Designing a three-helix minibinder against a symmetrical bis(5'-nucleosyl)-tetraphosphatase

The target here is the symmetrical bis(5'-nucleosyl)-tetraphosphatase, an enzyme that splits diadenosine tetraphosphate into two molecules of ADP. Everything said below about structure and binding was computed, and nothing was measured at the bench.

Target sequence: MKTDSIIEYIEKNLSEKRLRHTYGVRDTAVMLAEIYGEDKEKAETAALFHDMLKGRDSETLNAYVREFGLEDKYIDNPNLAHGKIAAILMERDYGITDRDIINAVSYHTTGRAGMSLLEKIIYIADASEPGRNYPGVERLRSEMKTDIDSAVLAALESTIKLVSDEGKFLDDDTVKARDYLLERKTKDD

The starting binder was a 94-residue minibinder made of three helices: QQQEIAELIDRAAELFYQYMLDADDEDEARFSSRSGSRRARRALRRASRSASRSFRRFLRVVRQLEELVEEAGEEELSEEDRYLYQQALQLARQ

Predicted complex (target, then binder):
Amino acid sequence: MKTDSIIEYIEKNLSEKRLRHTYGVRDTAVMLAEIYGEDKEKAETAALFHDMLKGRDSETLNAYVREFGLEDKYIDNPNLAHGKIAAILMERDYGITDRDIINAVSYHTTGRAGMSLLEKIIYIADASEPGRNYPGVERLRSEMKTDIDSAVLAALESTIKLVSDEGKFLDDDTVKARDYLLERKTKDD
Amino acid sequence: QQQEIAELIDRAAELFYQYMLDADDEDEARFSSRSGSRRARRALRRASRSASRSFRRFLRVVRQLEELVEEAGEEELSEEDRYLYQQALQLARQ
């Protein structure tokens, strides 16, 4: 029911290329959910919603940022803001109250410290869906099927290095996500 | 020299990833610009310049990398470096 409503929305409102990406993320997230014992319907739902506001202009997203009282860092930052806004709209407009699904959408761009399994699944599916094409993506696809924490950690470290090398804004949540996974990895060893 | 090749491989991968993000932004800006607004058209032009710049940076590093690998011999690369190098070459030809 909720998936029927969001499918109708994204079919109408996303570009063809973004829609293919969204379905690629859905298929990847469902596959990972099966491998790791996560709820496949939750993975599908989070994937379908995660980019619902892509293609909206900055003025539209900025209006949401102000309406919802989100931090100033989201103004004129659609890549950072769209997931946060989508997470709020999921509850307001679609009645989705599952915290895990909401967080998986809300943090899908940056990650966060202590991500749930669902959150890790959506984060890595976004980077690895079949339409993604960059050096190293096949190794990421292989690793995520056997050790999702190592795959997520590698993706976070690549993002941090890229942002640092390019002198761009790095959200603290990404650093916290990386640090959390590093700490747990050393404890388990 | 092997260390320099490995660093350039990492840099090429990084720059292509930046290009992929910039190309994504360009696509979204183009989709949004269907509104016809002056602001949306400026955003599309900025996104297009960014995508072009990041791809040119990627190509320059790949060219440097090709020169070094030709000199050193591809067989001297680790399995991982050879794999990433071949991926970068393939993407540069697109």

In its modelled pose, helix 1 did most of the work. Near its start, R11 formed a salt bridge with target E166, and E14 reached K161 and L162 while sitting uncomfortably close to the acids D165 and E166. In the middle, F16, Y17 and M20 lay against a target loop around R132, Y134 and P135. Toward its end, D27 paired with K17, E28 paired with R18, and F31 rested among N13, L14, S15 and G55. Helix 2 added two arginines, R39 to E59 and R57 to E166. Helix 3 contributed E80 and Y83 against R139, and L84, Q87 and L91 around P135. The target surface was therefore mixed: basic patches, acidic patches and a loop with both greasy and polar features.

The first step was the edit Q18Y, on helix 1. Q18 had a modest role, lying against target L162. The edit was predicted to be strongly deleterious, so the starting design remained the incumbent. Y18 did find more to touch, reaching L162, E166 and K168, with a hydrogen bond to K168. But its neighbor E14 lost its hold on L162, both the side-chain contact and the hydrogen bond to the backbone. The larger ring probably crowded this stretch, and the new contacts did not make up for it.

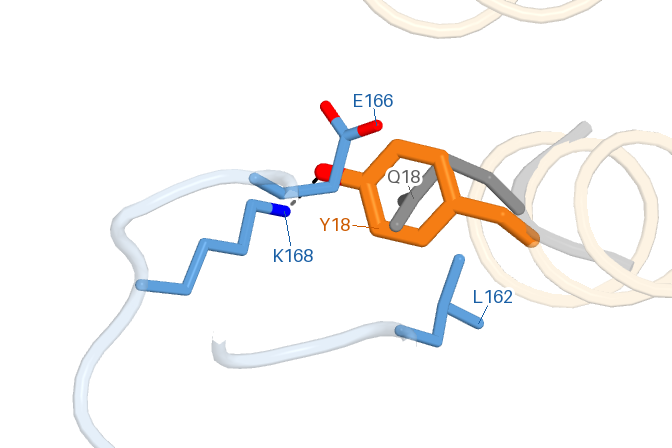
Close-up of Q18Y, with the old side chain in gray, the new one in orange and target residues L162, E166 and K168 in blue. Dashes in these pictures mark polar contacts in a single prediction; only those that persist from model to model count as bonds in the text.

Next came M20E, two turns from the start of the loop-facing stretch of helix 1. M20 had rested on target R132 and Y134 through nonpolar contact alone. With glutamate there, the binder was predicted to bind better, and M20E was carried forward as part of the new incumbent. E20 touched R132, N133 and Y134 and hydrogen-bonded to the backbone of N133 and Y134. A likely reason is that a polar side chain could satisfy exposed backbone groups that methionine could not.

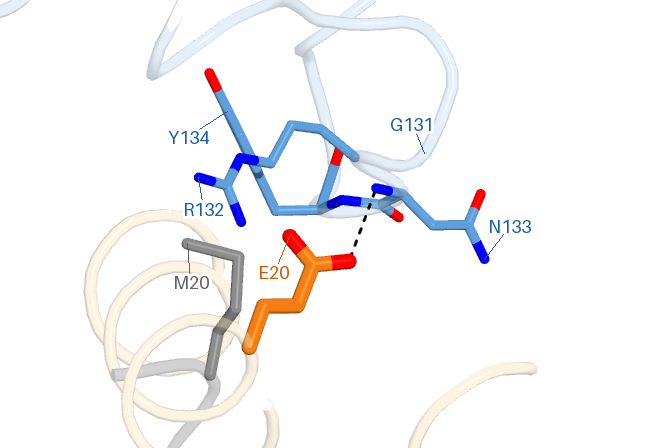
Close-up of M20E, with target residues G131, R132, N133 and Y134.

The following step, E20Q, asked in effect whether the charge at that position mattered, since glutamine is similar in size but neutral. E20 was making the loop contacts just described. The edit was predicted to be neutral, and the incumbent kept E20. Q20 hydrogen-bonded to the backbone of G131, N133 and Y134 and to the side chain of N133, while still touching R132. The hydrogen bonding seems to matter more here than the negative charge.

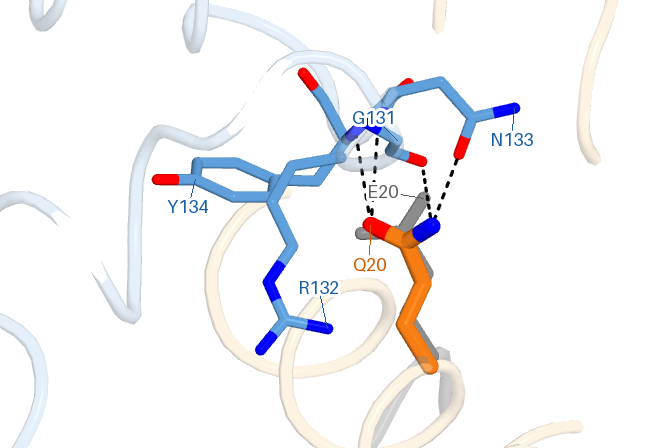
Close-up of E20Q, with target residues G131, R132, N133 and Y134.

Then came D27Y, near the far end of helix 1. In the incumbent, D27 hydrogen-bonded to target S15 and lay against K17. The tyrosine version ranked far lower, and the incumbent stood. Y27 still touched both S15 and K17, but the hydrogen bond was gone, and neighboring E28 lost its contacts with S15. Swapping a small acid for a bulky, uncharged ring beside a lysine is a plausible cause.

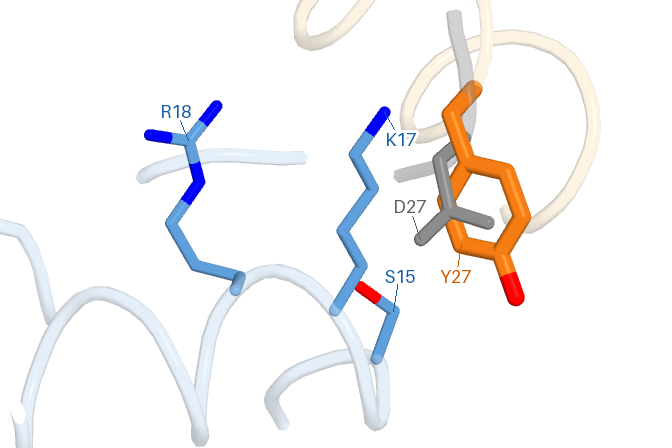
Close-up of D27Y, with target residues S15, K17 and R18.

The neighboring position was next, with E28A. E28 was one of the busiest residues in the binder: it formed a salt bridge with target R18, hydrogen-bonded to S15 through both side chain and backbone of that residue, and lay against K54 and G55. Without it, the design came out behind in the prediction, and the incumbent was kept. A28 retained only a faint contact with K54. Alanine has neither the charge to pair with R18 nor the polar group to bond with S15, which probably explains the loss.

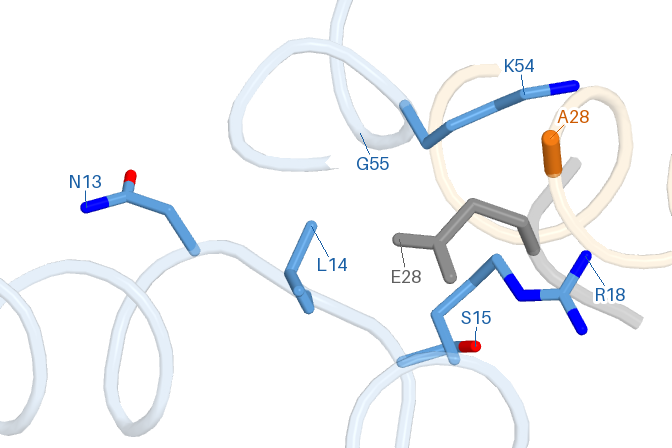
Close-up of E28A, with target residues N13, L14, S15, R18, K54 and G55.

Back near the start of helix 1, the edit was R11E, a full reversal of charge. R11 had been in a salt bridge with target D165. Perhaps surprisingly, the prediction hardly moved, and R11 stayed in the incumbent. E11 made no lasting contact with the target. The salt bridge may have been worth little at this spot, and the glutamate apparently pointed away without penalty.

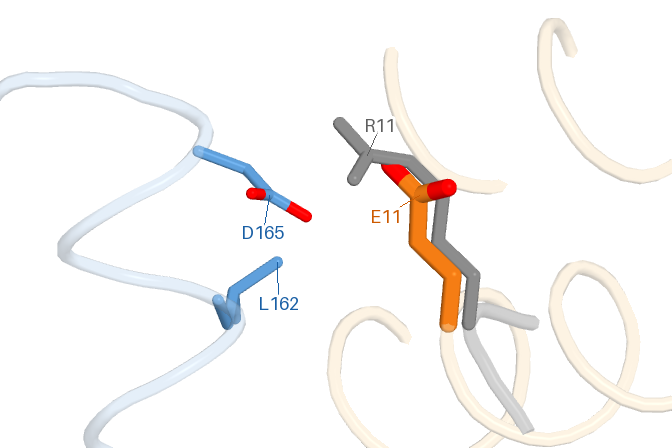
Close-up of R11E, with target residues L162 and D165.

One turn along the same helix, E14L replaced an acid with a greasy side chain. E14 had been lying against target S158 and L162. This edit, too, was predicted to be neutral, and the incumbent was unchanged. L14 touched the same two residues, so the charge on E14 was probably contributing little.

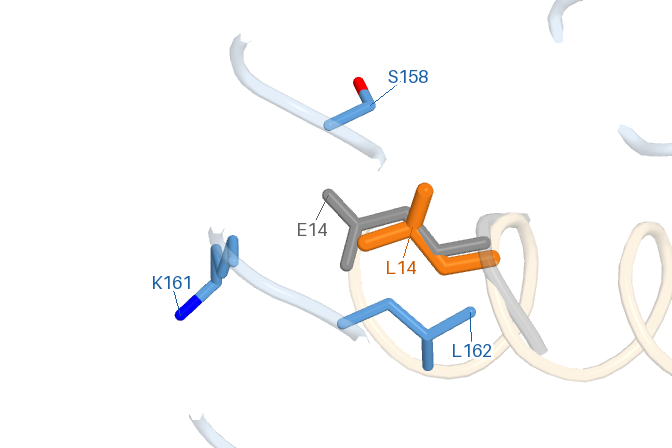
Close-up of E14L, with target residues S158, K161 and L162.

The next step returned to position 27 with D27E, which keeps the negative charge but lengthens the side chain. D27 was still bonded to target S15 and resting on K17. The two versions ranked about level, and D27 was retained. E27 lost the hydrogen bond to S15 but held its place against K17. Set beside D27Y, this suggests that an acid near K17 matters more than the S15 bond.

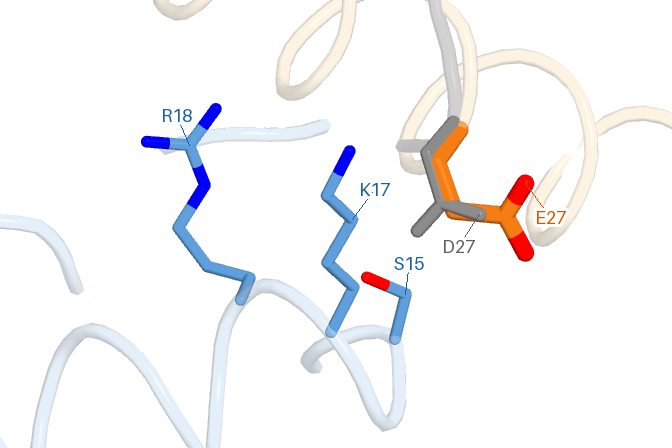
Close-up of D27E, with target residues S15, K17 and R18.

Attention then moved to helix 3 and Y83L. By this point Y83 had only a glancing contact with target E138. The edit made no real difference to the predicted ranking, and the incumbent kept its tyrosine. L83 had no lasting contact, and nearby L84 lost its touch on P135. With so little at stake at position 83, a flat result is unsurprising.

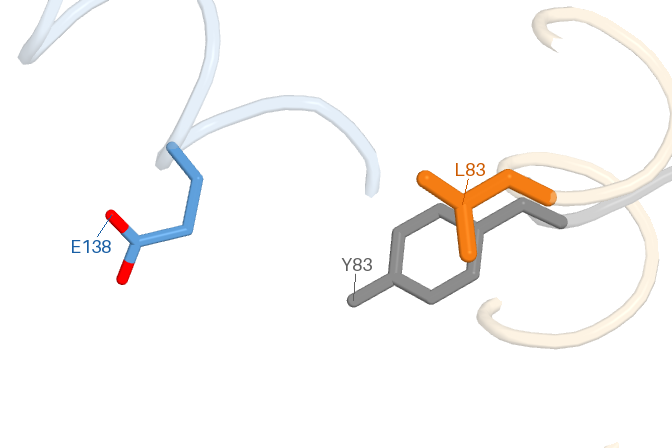
Close-up of Y83L, with target residue E138.

Also on helix 3, E80A removed a side chain that formed a salt bridge with target R139. The outcome was again predicted to be neutral, and E80 stayed. A80 touched nothing steadily, so this salt bridge, like the one at R11, appears to have added little.

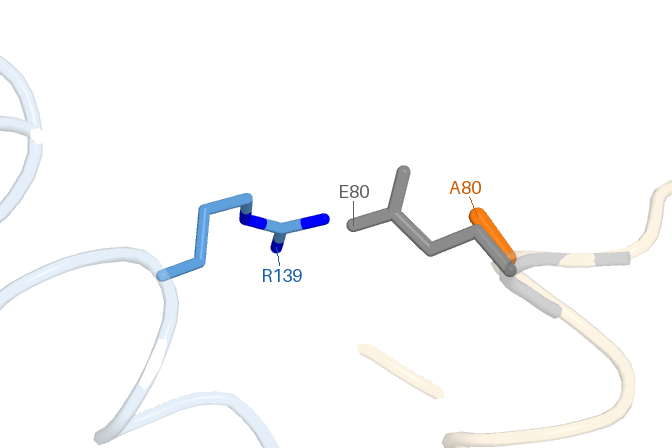
Close-up of E80A, with target residue R139.

On helix 2, R57N shortened a side chain that was paired with target E166 but also sat near the like-charged K168. The change left the prediction essentially where it was, and R57 was kept. N57 only grazed E166. Losing an attraction and a repulsion together may have roughly balanced out.

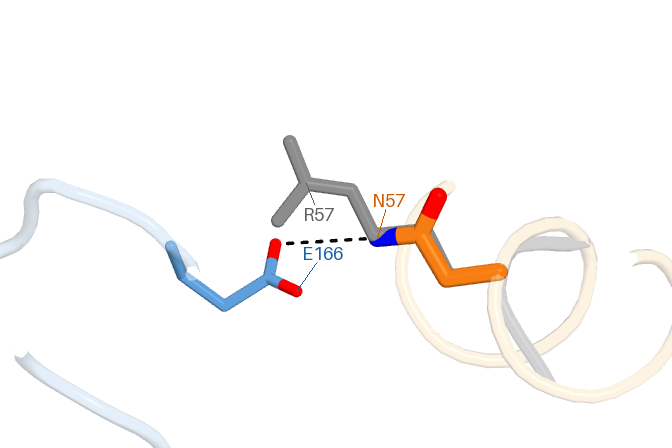
Close-up of R57N, with target residue E166.

The next step combined three edits: E20S, A23V and E80K. E20 held the loop at R132, N133 and Y134; A23, also on helix 1, just reached K17; E80 was paired with R139. The combination was predicted to bind far worse, and the incumbent stood. S20 kept only a slight contact with R132 and lost its backbone hydrogen bonds, V23 changed almost nothing, and K80 now faced R139 with the same charge. The short serine and the like charges are both suspects, but the step cannot separate them.

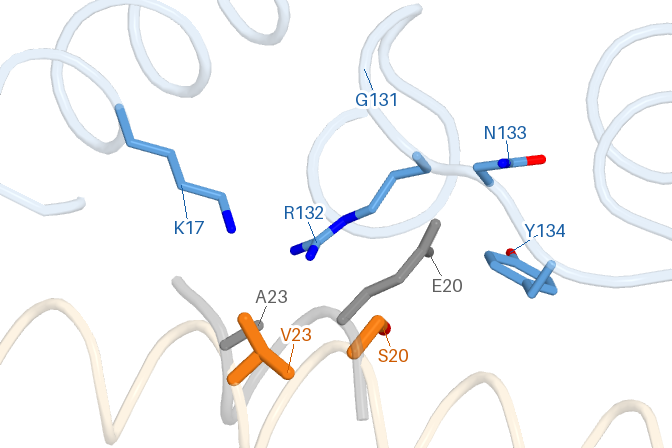
Close-up of E20S and A23V, with target residues K17, G131, R132, N133 and Y134.

Another triple followed, all on helix 1: R11H, E20Y and D25Q. R11 was paired with target D165, E20 held the loop, and D25 formed salt bridges with R18 and K54. This version also ranked far lower, leaving the incumbent in place. H11 and Q25 had no steady contact, Y20 touched the loop without its backbone hydrogen bonds, and the whole pose shifted. Since R11E had been neutral alone, the loss more likely lies with E20Y, D25Q or the combination, though which one remains open.

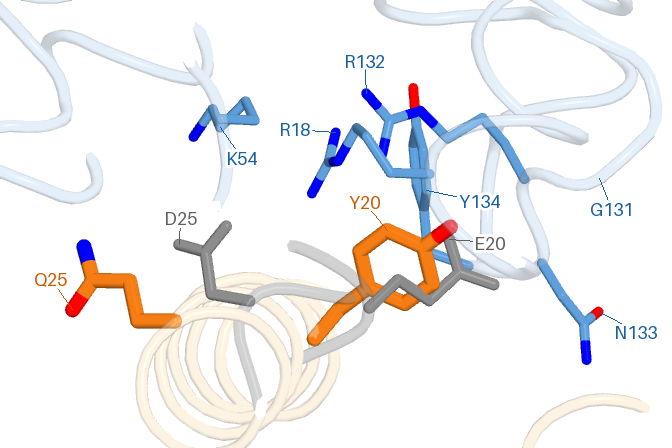
Close-up of E20Y and D25Q, with target residues R18, K54, G131, R132, N133 and Y134.

A third triple was E14A, D24L and Q87K. E14 rested on S158 and L162; D24, on helix 1, formed salt bridges with K17 and R132; Q87, on helix 3, lay against P135. Together they came out ahead in the prediction, and all three edits were carried into a new incumbent. A14 still touched L162, and L24 lay against K17, R18 and H21. K87 gained the most, with a salt bridge to E138 and hydrogen bonds to the side chain and backbone of N133. Those polar links may have helped, but no single edit can claim the gain.

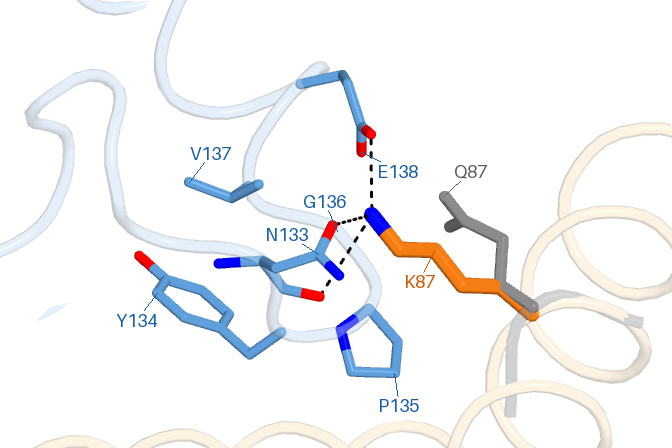
Close-up of Q87K, with target residues N133, Y134, P135, G136, V137 and E138.

Y17F then trimmed a single hydroxyl from helix 1. Y17 lay against target A127, R132 and Y134. The edit was predicted to be neutral, and Y17 remained. F17 touched the same three residues, so the aromatic ring seems to supply what this spot uses.

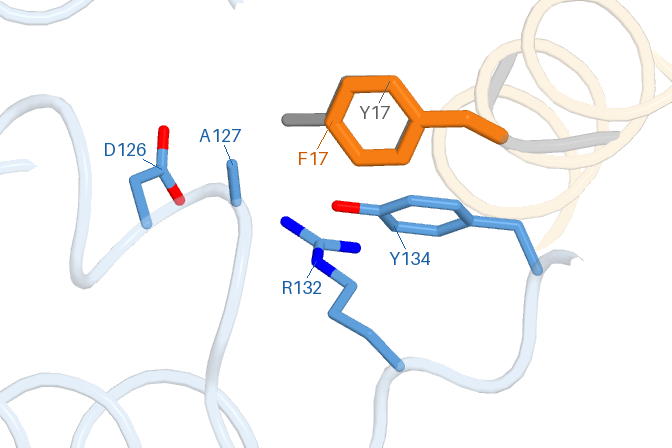
Close-up of Y17F, with target residues D126, A127, R132 and Y134.

The last step was L24Q, revisiting one of the newly carried edits. L24 rested on K17, R18 and H21. Its replacement ranked about equal, and the incumbent kept L24. Q24 traded those contacts for a hydrogen bond to R132, an exchange that appears to have come out even.

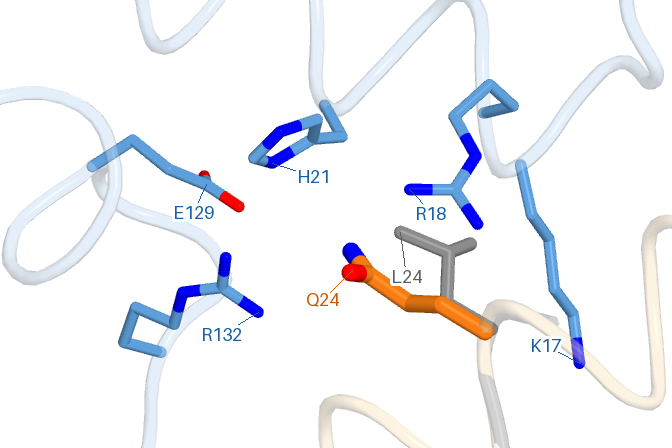
Close-up of L24Q, with target residues K17, R18, H21, E129 and R132.

The best design overall was thus the starting binder with M20E, E14A, D24L and Q87K, and it was predicted to bind better than the start: QQQEIAELIDRAAALFYQYELDALDEDEARFSSRSGSRRARRALRRASRSASRSFRRFLRVVRQLEELVEEAGEEELSEEDRYLYQKALQLARQ

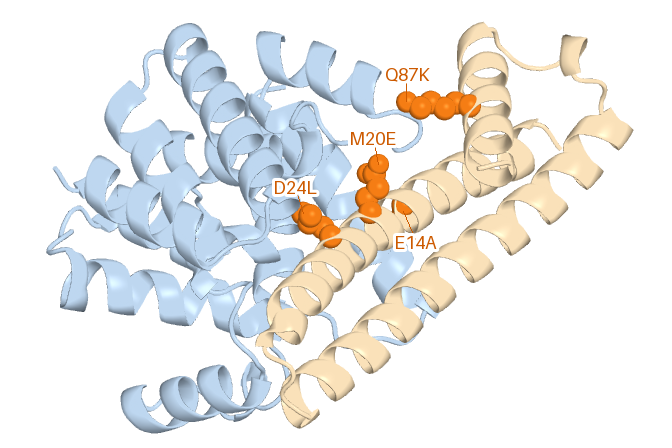
The whole final complex, with the target in pale blue, the binder in pale orange and the side chains that differ from the start as orange spheres.

What, then, does this target want from a binder? The predictions favor a first helix that carries most of the interface. At position 20, facing the loop from G131 to Y134, they favor a polar side chain long enough to hydrogen-bond with the loop's backbone; glutamate and glutamine served equally, while serine and tyrosine appeared only in combinations that fell far behind. At position 27, beside K17, they favor an acid of either length and speak against tyrosine. At position 28, glutamate is worth keeping for R18 and S15. Position 17 accepts either aromatic ring tried, and position 18 is a poor place for a tyrosine. Position 24 took leucine or glutamine equally well. On helix 3, a lysine at 87, near N133 and E138, is promising but was never tested alone. Positions 11, 14, 57, 80 and 83 tolerated single changes, so a salt bridge seen in a model is not automatically worth protecting. Even so, placing a lysine at 80, opposite R139, is best avoided until it has been tested by itself.